# Side-chain replacements in a minibinder against a bacterial N-acetyltransferase

The target was a bacterial N-acetyltransferase of the GNAT superfamily.

Target sequence: MRIRPAVASDAPAVRGCAEAAYARYVAAIGRRPAPMDTDVATAIAADQIHVAELEGTVAGYLHINPAGDELLLDAVAVLPEFAGEGIGKALIRFAEDEARRLGLGWVRLYTNAKMVENVAIYPHLGYVETGRRRDEGYDRVFFEKRIPRRDY

Starting binder: DYAFYMFPQGDNYVYIEMPDDRRILKYAKKIHLFMAKLARSGGRLSEEDREALRRDLEALLEYLERNGIEVSPEDLEKLRSLLRSV

Here is the predicted structure of the unmutated complex.
Amino acid sequence: MRIRPAVASDAPAVRGCAEAAYARYVAAIGRRPAPMDTDVATAIAADQIHVAELEGTVAGYLHINPAGDELLLDAVAVLPEFAGEGIGKALIRFAEDEARRLGLGWVRLYTNAKMVENVAIYPHLGYVETGRRRDEGYDRVFFEKRIPRRDY
Amino acid sequence: DYAFYMFPQGDNYVYIEMPDDRRILKYAKKIHLFMAKLARSGGRLSEEDREALRRDLEALLEYLERNGIEVSPEDLEKLRSLLRSV
Repeated sequence: MRIRPAVASDAPAVRGCAEAAYARYVAAIGRRPAPMDTDVATAIAADQIHVAELEGTVAGYLHINPAGDELLLDAVAVLPEFAGEGIGKALIRFAEDEARRLGLGWVRLYTNAKMVENVAIYPHLGYVETGRRRDEGYDRVFFEKRIPRRDY
Repeated sequence: DYAFYMFPQGDNYVYIEMPDDRRILKYAKKIHLFMAKLARSGGRLSEEDREALRRDLEALLEYLERNGIEVSPEDLEKLRSLLRSV
């Protein structure tokens, strides 16, 4: 399994991955999760998307956005048929390594409270829950992780 | 619960909604990987790989029918169309 920057020709795969990974939450949330409506082509052109490639196919993706002293983890999605193989964890670790490479002190994210698998996993990865609130019409749970500076 | 499965076919993707039970997930993974290999090879798979893909699609269809698993007629036809394309 390889994590690489997405290229323009990956846009259909990334859009498809978001549709497939988030569709199961639409009923519980009562609306489409925000990643399902992302302008993927623009995000790829801005170097914000990485794909997890497994045997020549996109099995998942990561959408990250550096801002100030933090890396915003806008989306992590894994196709259902590849779930449980540690791909999501690998994408999150990649985001942490990217934050470190860029000299950013934090990885920050939110997830919908109904995405119970996501809410459960981040504490096991060393993230601290910082709050829960209604935001942009979604019930969101907020997390952060401190990225220590590497030794020179 | 139901999940959406994304199978590569040529330059496109086929989306099929099926339950997320362990057997369906296992078949879906194998089918996805074979379809991806077929797509990136320009329609070329070894006869061995084609037989394996055909077998997995047939097994999935049989599993859905034998267990009375509700899949929309449209999505069942997508699976049958994938099988015919092998």

All structures and outcomes here were computed predictions, not laboratory measurements.

## Methionine 6 to phenylalanine

In a word, the prediction for methionine 6 to phenylalanine was worse. Met6, on the binder's first strand, had rested against target Gly16 and Leu79, whereas the mutant could not be placed reliably. A rigid ring may have fitted less well than a flexible chain. The starting binder remained the incumbent, the best design so far.

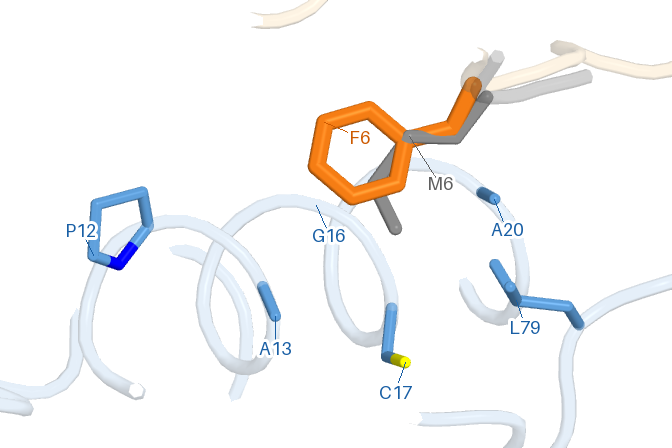
Methionine 6 (gray) to phenylalanine (orange), with target residues including Gly16 and Leu79 in blue. Only one of the repeated predictions is pictured each time, with dashes for its possible hydrogen bonds; the text goes by what most predictions agree on, which may be fewer bonds.

## Lysine 29 to tyrosine

The predicted interaction of the lysine 29 to tyrosine mutant suffered greatly. Lys29, on the binder's first helix, had lain against target Glu81 and Phe82 and formed a salt bridge with Glu85. No dependable binding mode emerged with tyrosine, which offered this acidic patch no positive charge.

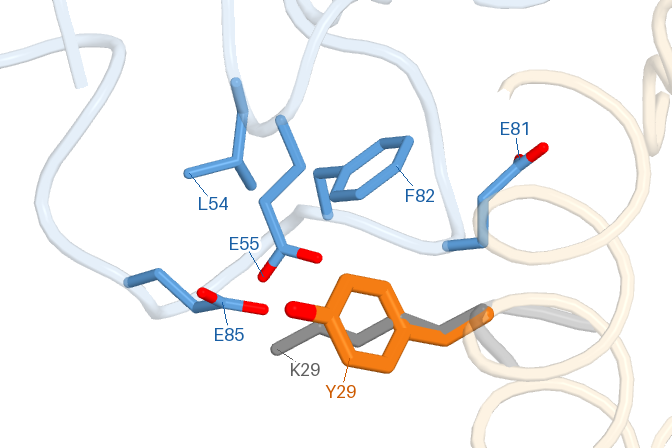
Lysine 29 to tyrosine, overlaid on the earlier pose, near target Glu81, Phe82 and Glu85.

## Tyrosine 13 to aspartate

With tyrosine 13 to aspartate, the modelled complex seemed far more loosely bound. Tyr13, on the binder's second strand, had covered target Pro12 and Ala13. The mutant's placement was uncertain, but a short, charged side chain was probably a poor partner for these nonpolar residues.

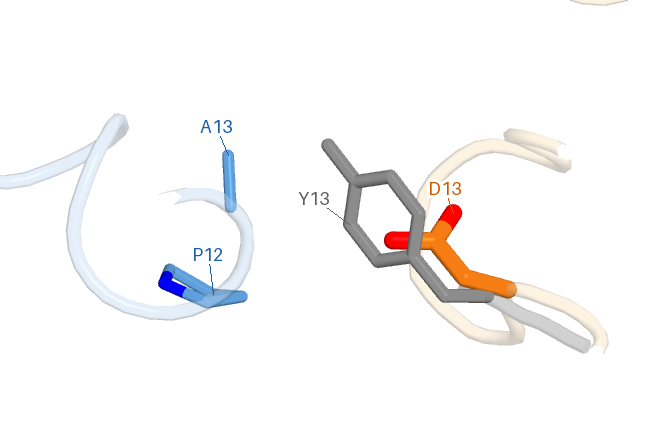
Tyrosine 13 to aspartate, overlaid on the earlier pose, beside target Pro12 and Ala13.

## Phenylalanine 4 to isoleucine and arginine 40 to proline

For phenylalanine 4 to isoleucine with arginine 40 to proline, the computed verdict was far worse. Binder Phe4 had touched target Ala20 and Ala23, while binder Arg40 had hydrogen-bonded to the backbone of target Glu55. The mutant found no convincing position. Proline may have disturbed the first helix, although neither replacement was tested alone.

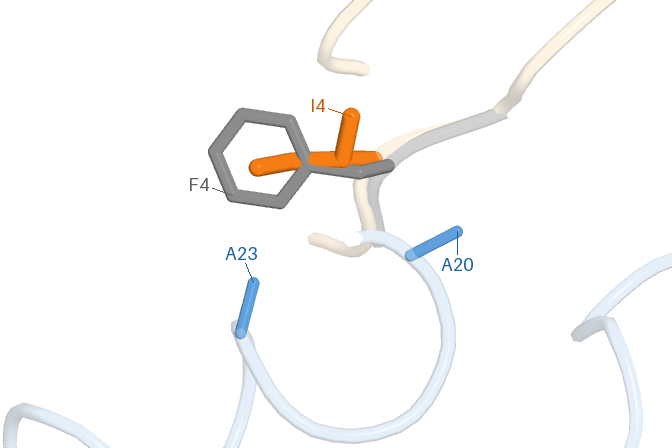
Phenylalanine 4 to isoleucine, overlaid on the earlier pose, near target Ala20 and Ala23.

## Leucine 25 to arginine

Changing leucine 25 to arginine greatly benefited the predicted interaction. Either side chain reached from the binder's first helix to target Pro80, so the new contacts lay elsewhere: the backbone of binder Met6 hydrogen-bonded to target Glu81, and binder Asp20 formed a salt bridge with target Arg24. A positive charge near the target's acidic loop may have helped seat the binder. This mutant became the incumbent.

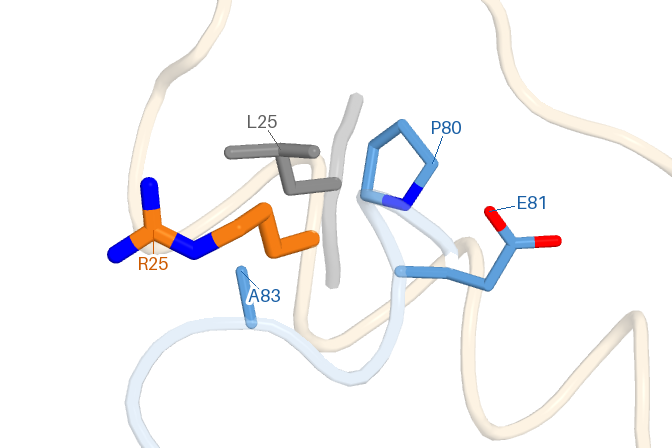
Leucine 25 to arginine, with target Pro80, Glu81 and Ala83.

## Arginine 25 to glutamine

With arginine 25 to glutamine, the complex was predicted to be more loosely bound. Arginine had leaned on target Pro80, whereas glutamine only grazed Pro80, Glu81 and Ala83. Since leucine had also fared worse, arginine's charge or reach probably mattered more than polarity alone.

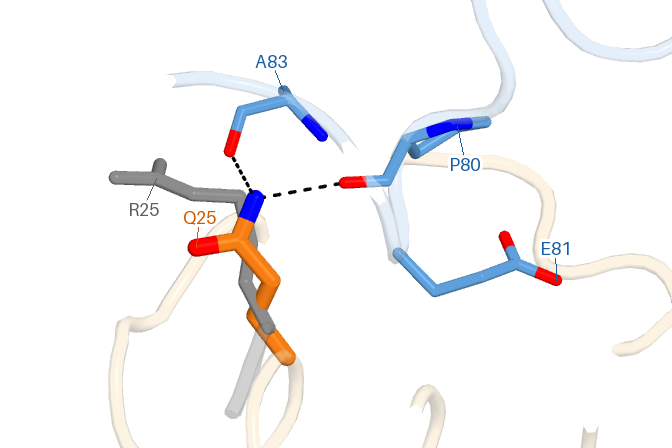
Arginine 25 to glutamine, with target Pro80, Glu81 and Ala83.

## Histidine 32 to threonine

The prediction for histidine 32 to threonine was, in short, much worse. His32, on the binder's first helix, had hydrogen-bonded to target Thr57 and Glu81 and pressed against Phe82. The mutant lacked a trustworthy pose, perhaps because threonine was too short to span those partners.

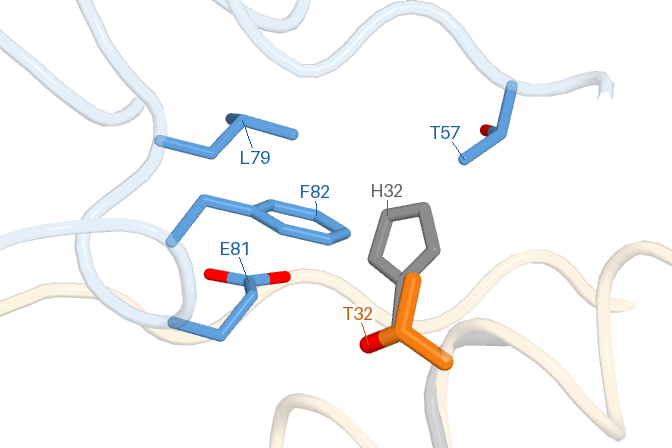
Histidine 32 to threonine, overlaid on the earlier pose, near target Thr57, Glu81 and Phe82.

## Alanine 36 to glutamate and arginine 40 to leucine

When alanine 36 to glutamate accompanied arginine 40 to leucine, the modelled interaction suffered severely. Binder Ala36 had brushed target Thr57, and binder Arg40 had hydrogen-bonded to the backbone of target Glu55 and Gly56. No reliable complex emerged. Leucine could not supply those bonds, and glutamate may have been repelled by target Glu55, but their effects could not be separated.

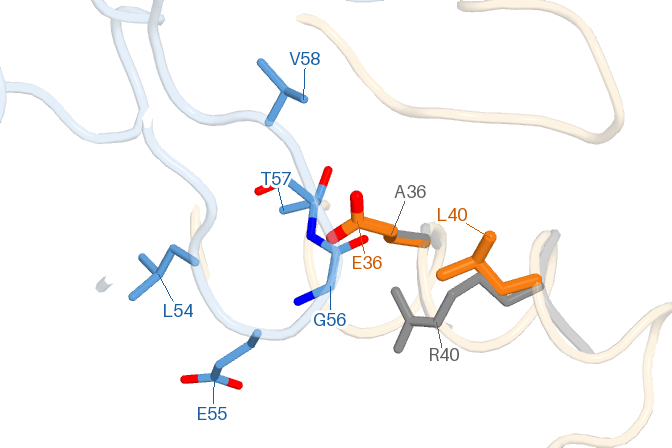
Alanine 36 to glutamate and arginine 40 to leucine, overlaid on the earlier pose, near target Glu55, Gly56 and Thr57.

## Lysine 29 to valine

With lysine 29 to valine, the computed complex seemed much more loosely held. Its geometry was unresolved, but valine, like tyrosine, could not replace the salt bridge to target Glu85. That a small and a large neutral residue both fared poorly suggested a need for charge.

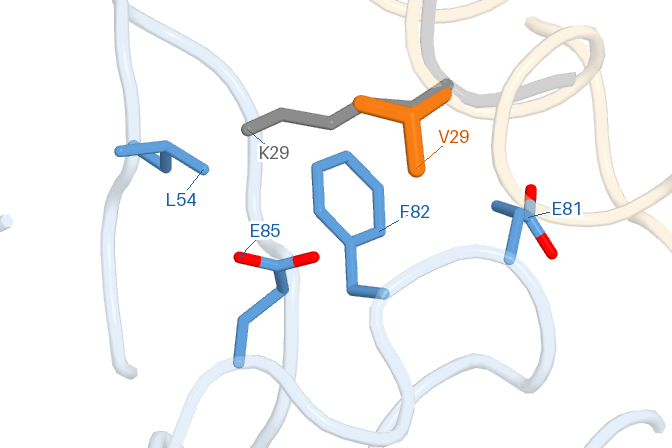
Lysine 29 to valine, near target Glu81, Phe82 and Glu85.

## Methionine 6 to arginine and lysine 29 to arginine

Taken together, methionine 6 to arginine and lysine 29 to arginine were predicted to be far worse. The contacts did not explain this: both positions kept their partners, and binder Arg6 added hydrogen bonds to the backbone of target Ala13 and Val58. Burying a charge beside target Leu79 may have been costly, but neither replacement was isolated.

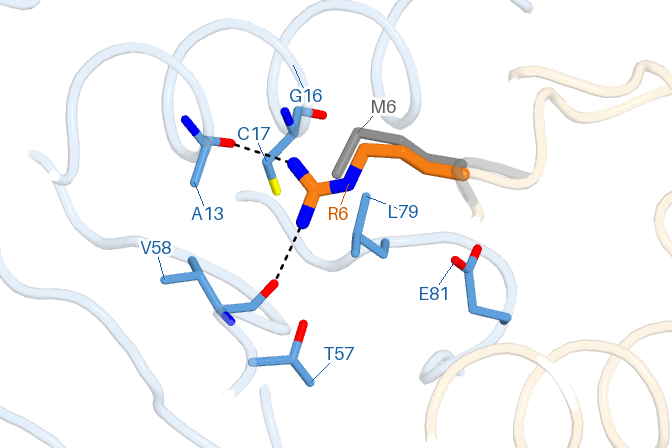
Methionine 6 to arginine, among target Ala13, Gly16, Val58 and Leu79.

## Tyrosine 2 to glutamate

The predicted interaction between the target and the tyrosine 2 to glutamate mutant suffered. Old and new side chains alike, early in the binder's first strand, only skimmed target Arg24, so the contacts left the decline unexplained.

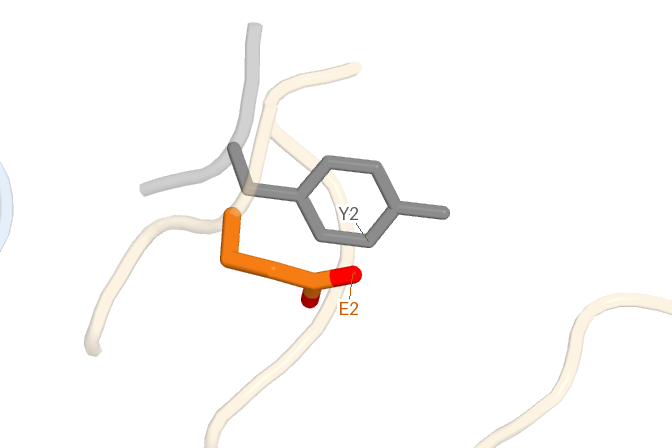
Tyrosine 2 to glutamate, with no target residue close enough to draw.

## Glutamine 9 to lysine

With glutamine 9 to lysine, the modelled complex seemed about as tightly bound. Neither residue at this first-strand position made lasting contact with the target, which probably explained the tolerance. The incumbent kept glutamine.

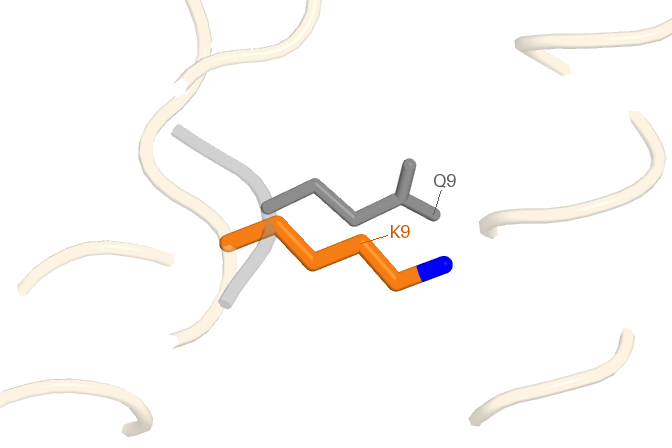
Glutamine 9 to lysine, with no target residue near enough to show.

## Tyrosine 5 to arginine

The computed verdict on tyrosine 5 to arginine was much worse. The first-strand ring had lain against target Pro80 and Glu81, which arginine scarcely met. Although binder Arg25 gained contact with Glu81, that target residue lost its hydrogen bond to the binder's Met6 backbone and its packing against binder His32. A flat ring apparently served better here than a complementary charge.

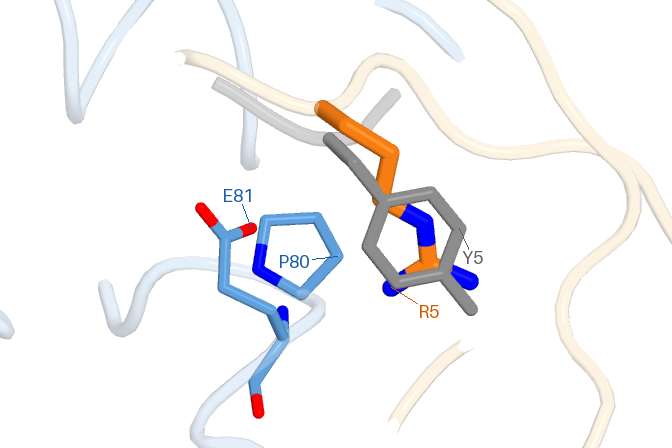
Tyrosine 5 to arginine, beside target Pro80 and Glu81.

## Phenylalanine 4 to asparagine and arginine 66 to lysine

Combining phenylalanine 4 to asparagine with arginine 66 to lysine benefited the predicted interaction. Binder Asn4 still touched target Ala23 but no longer Ala20, while position 66, on the binder's second helix, had no persistent target contact before or after. Elsewhere, binder Tyr15 gained a hydrogen bond to the backbone of target Gly16, and binder Arg25 lost its packing against target Pro80. Both replacements entered the incumbent, though this comparison could not apportion the credit.

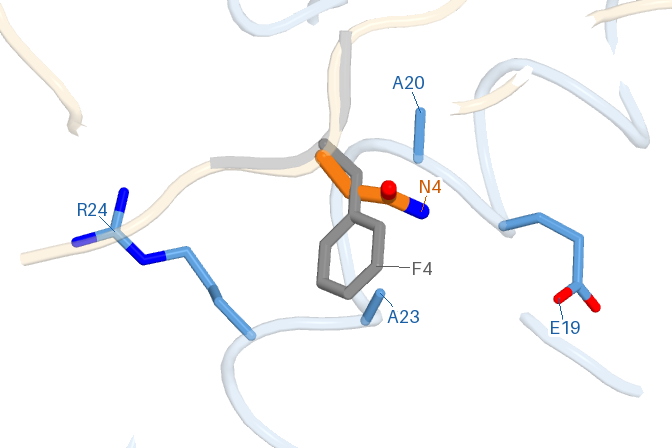
Phenylalanine 4 to asparagine, near target Ala20 and Ala23.

## Asparagine 4 to phenylalanine

With asparagine 4 to phenylalanine, the predicted complex seemed more loosely bound. The ring regained target Ala20, but binder Tyr15 lost its hydrogen bond to target Gly16. Because binder Lys66 stayed, this reversal isolated a contribution from asparagine, whose smaller size may have let the strands settle against the target helix.

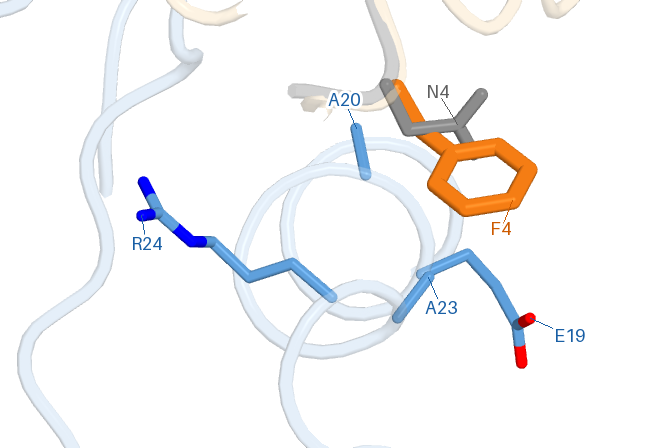
Asparagine 4 to phenylalanine, near target Ala20 and Ala23.

## Tyrosine 15 to leucine

In a word, the prediction for tyrosine 15 to leucine was better. This second-strand position gave up its hydrogen bond to target Gly16 and its contact with Glu19, keeping Ala20. Binder Asn4 shifted from target Ala23 to Ala20, binder Tyr13 traded target Ala13 for Gly16, and binder Asp20 lost its salt bridge. A compact nonpolar side chain may have fitted the target helix well enough to outweigh the lost polar contacts. The mutant became the incumbent.

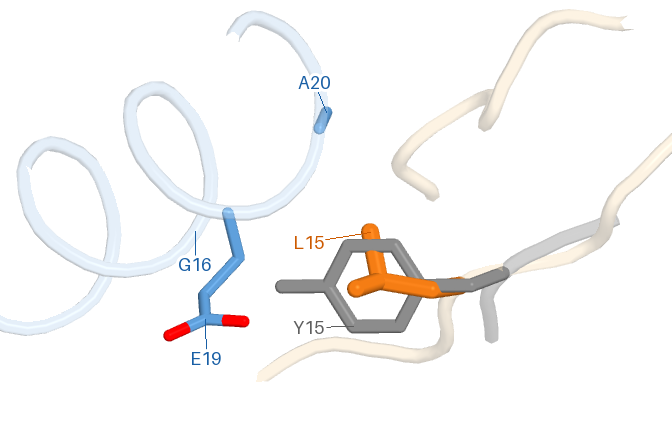
Tyrosine 15 to leucine, with target Gly16, Glu19 and Ala20.

## Methionine 6 to valine

The modelled interaction of the methionine 6 to valine mutant suffered heavily. Valine kept the contact with target Leu79 and the backbone hydrogen bond to target Glu81, but no longer reached Gly16. Together with the phenylalanine and arginine mutants, this suggested a preference for a long, flexible, uncharged chain.

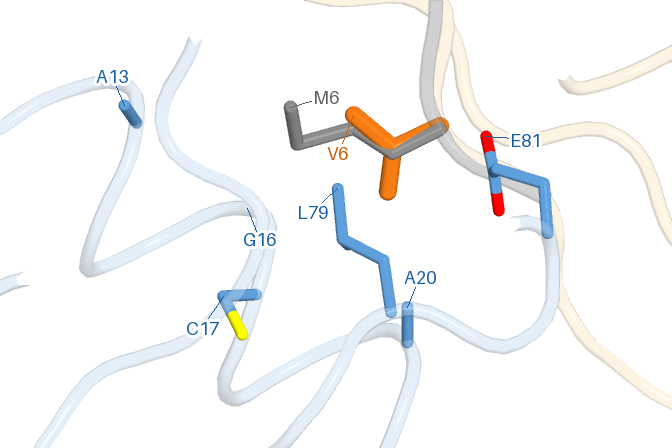
Methionine 6 to valine, near target Gly16, Leu79 and Glu81.

## What the predictions favored

The best design carried leucine 25 to arginine, phenylalanine 4 to asparagine, arginine 66 to lysine and tyrosine 15 to leucine. Its interface was confidently modelled, and its predicted binding far surpassed that of the start.

Final binder: DYANYMFPQGDNYVLIEMPDDRRIRKYAKKIHLFMAKLARSGGRLSEEDREALRRDLEALLEYLEKNGIEVSPEDLEKLRSLLRSV

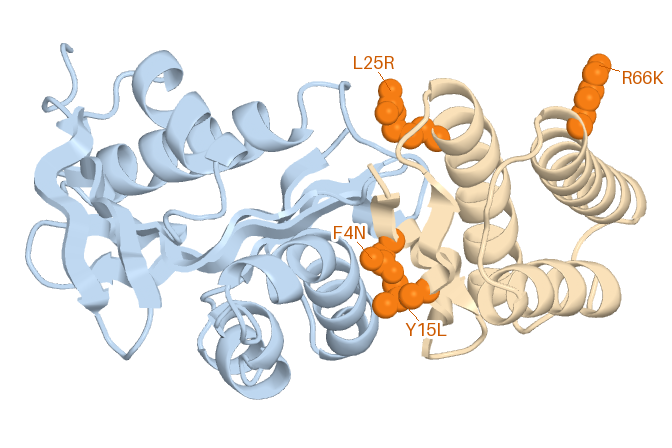
The final complex, with the target pale blue, the binder pale orange and side chains that differ from the start as orange spheres.

On the binder's strands, the predictions favored uncharged side chains of suitable size: Tyr5 against target Pro80 and Glu81, flexible Met6 between target Gly16 and Leu79, and Tyr13 over target Pro12, Arg15 and Gly16. Beside target Ala20, the binder's smaller Asn4 and Leu15 were preferred to aromatic rings.

On the binder's first helix, they favored basic and hydrogen-bonding residues: Lys29 paired with target Glu85, His32 bridging target Thr57 and Glu81, and probably Arg40, never replaced alone, at the backbone of target Gly56. Arginine was also preferred at binder position 25, although it made no steady contact in the final model.

The predictions argued against neutralizing binder position 29, shortening positions 6 or 32, putting a ring at position 6, or exchanging the tyrosines at 2, 5 and 13 for the charged residues tried. Added hydrogen bonds alone were no guarantee of tighter predicted binding.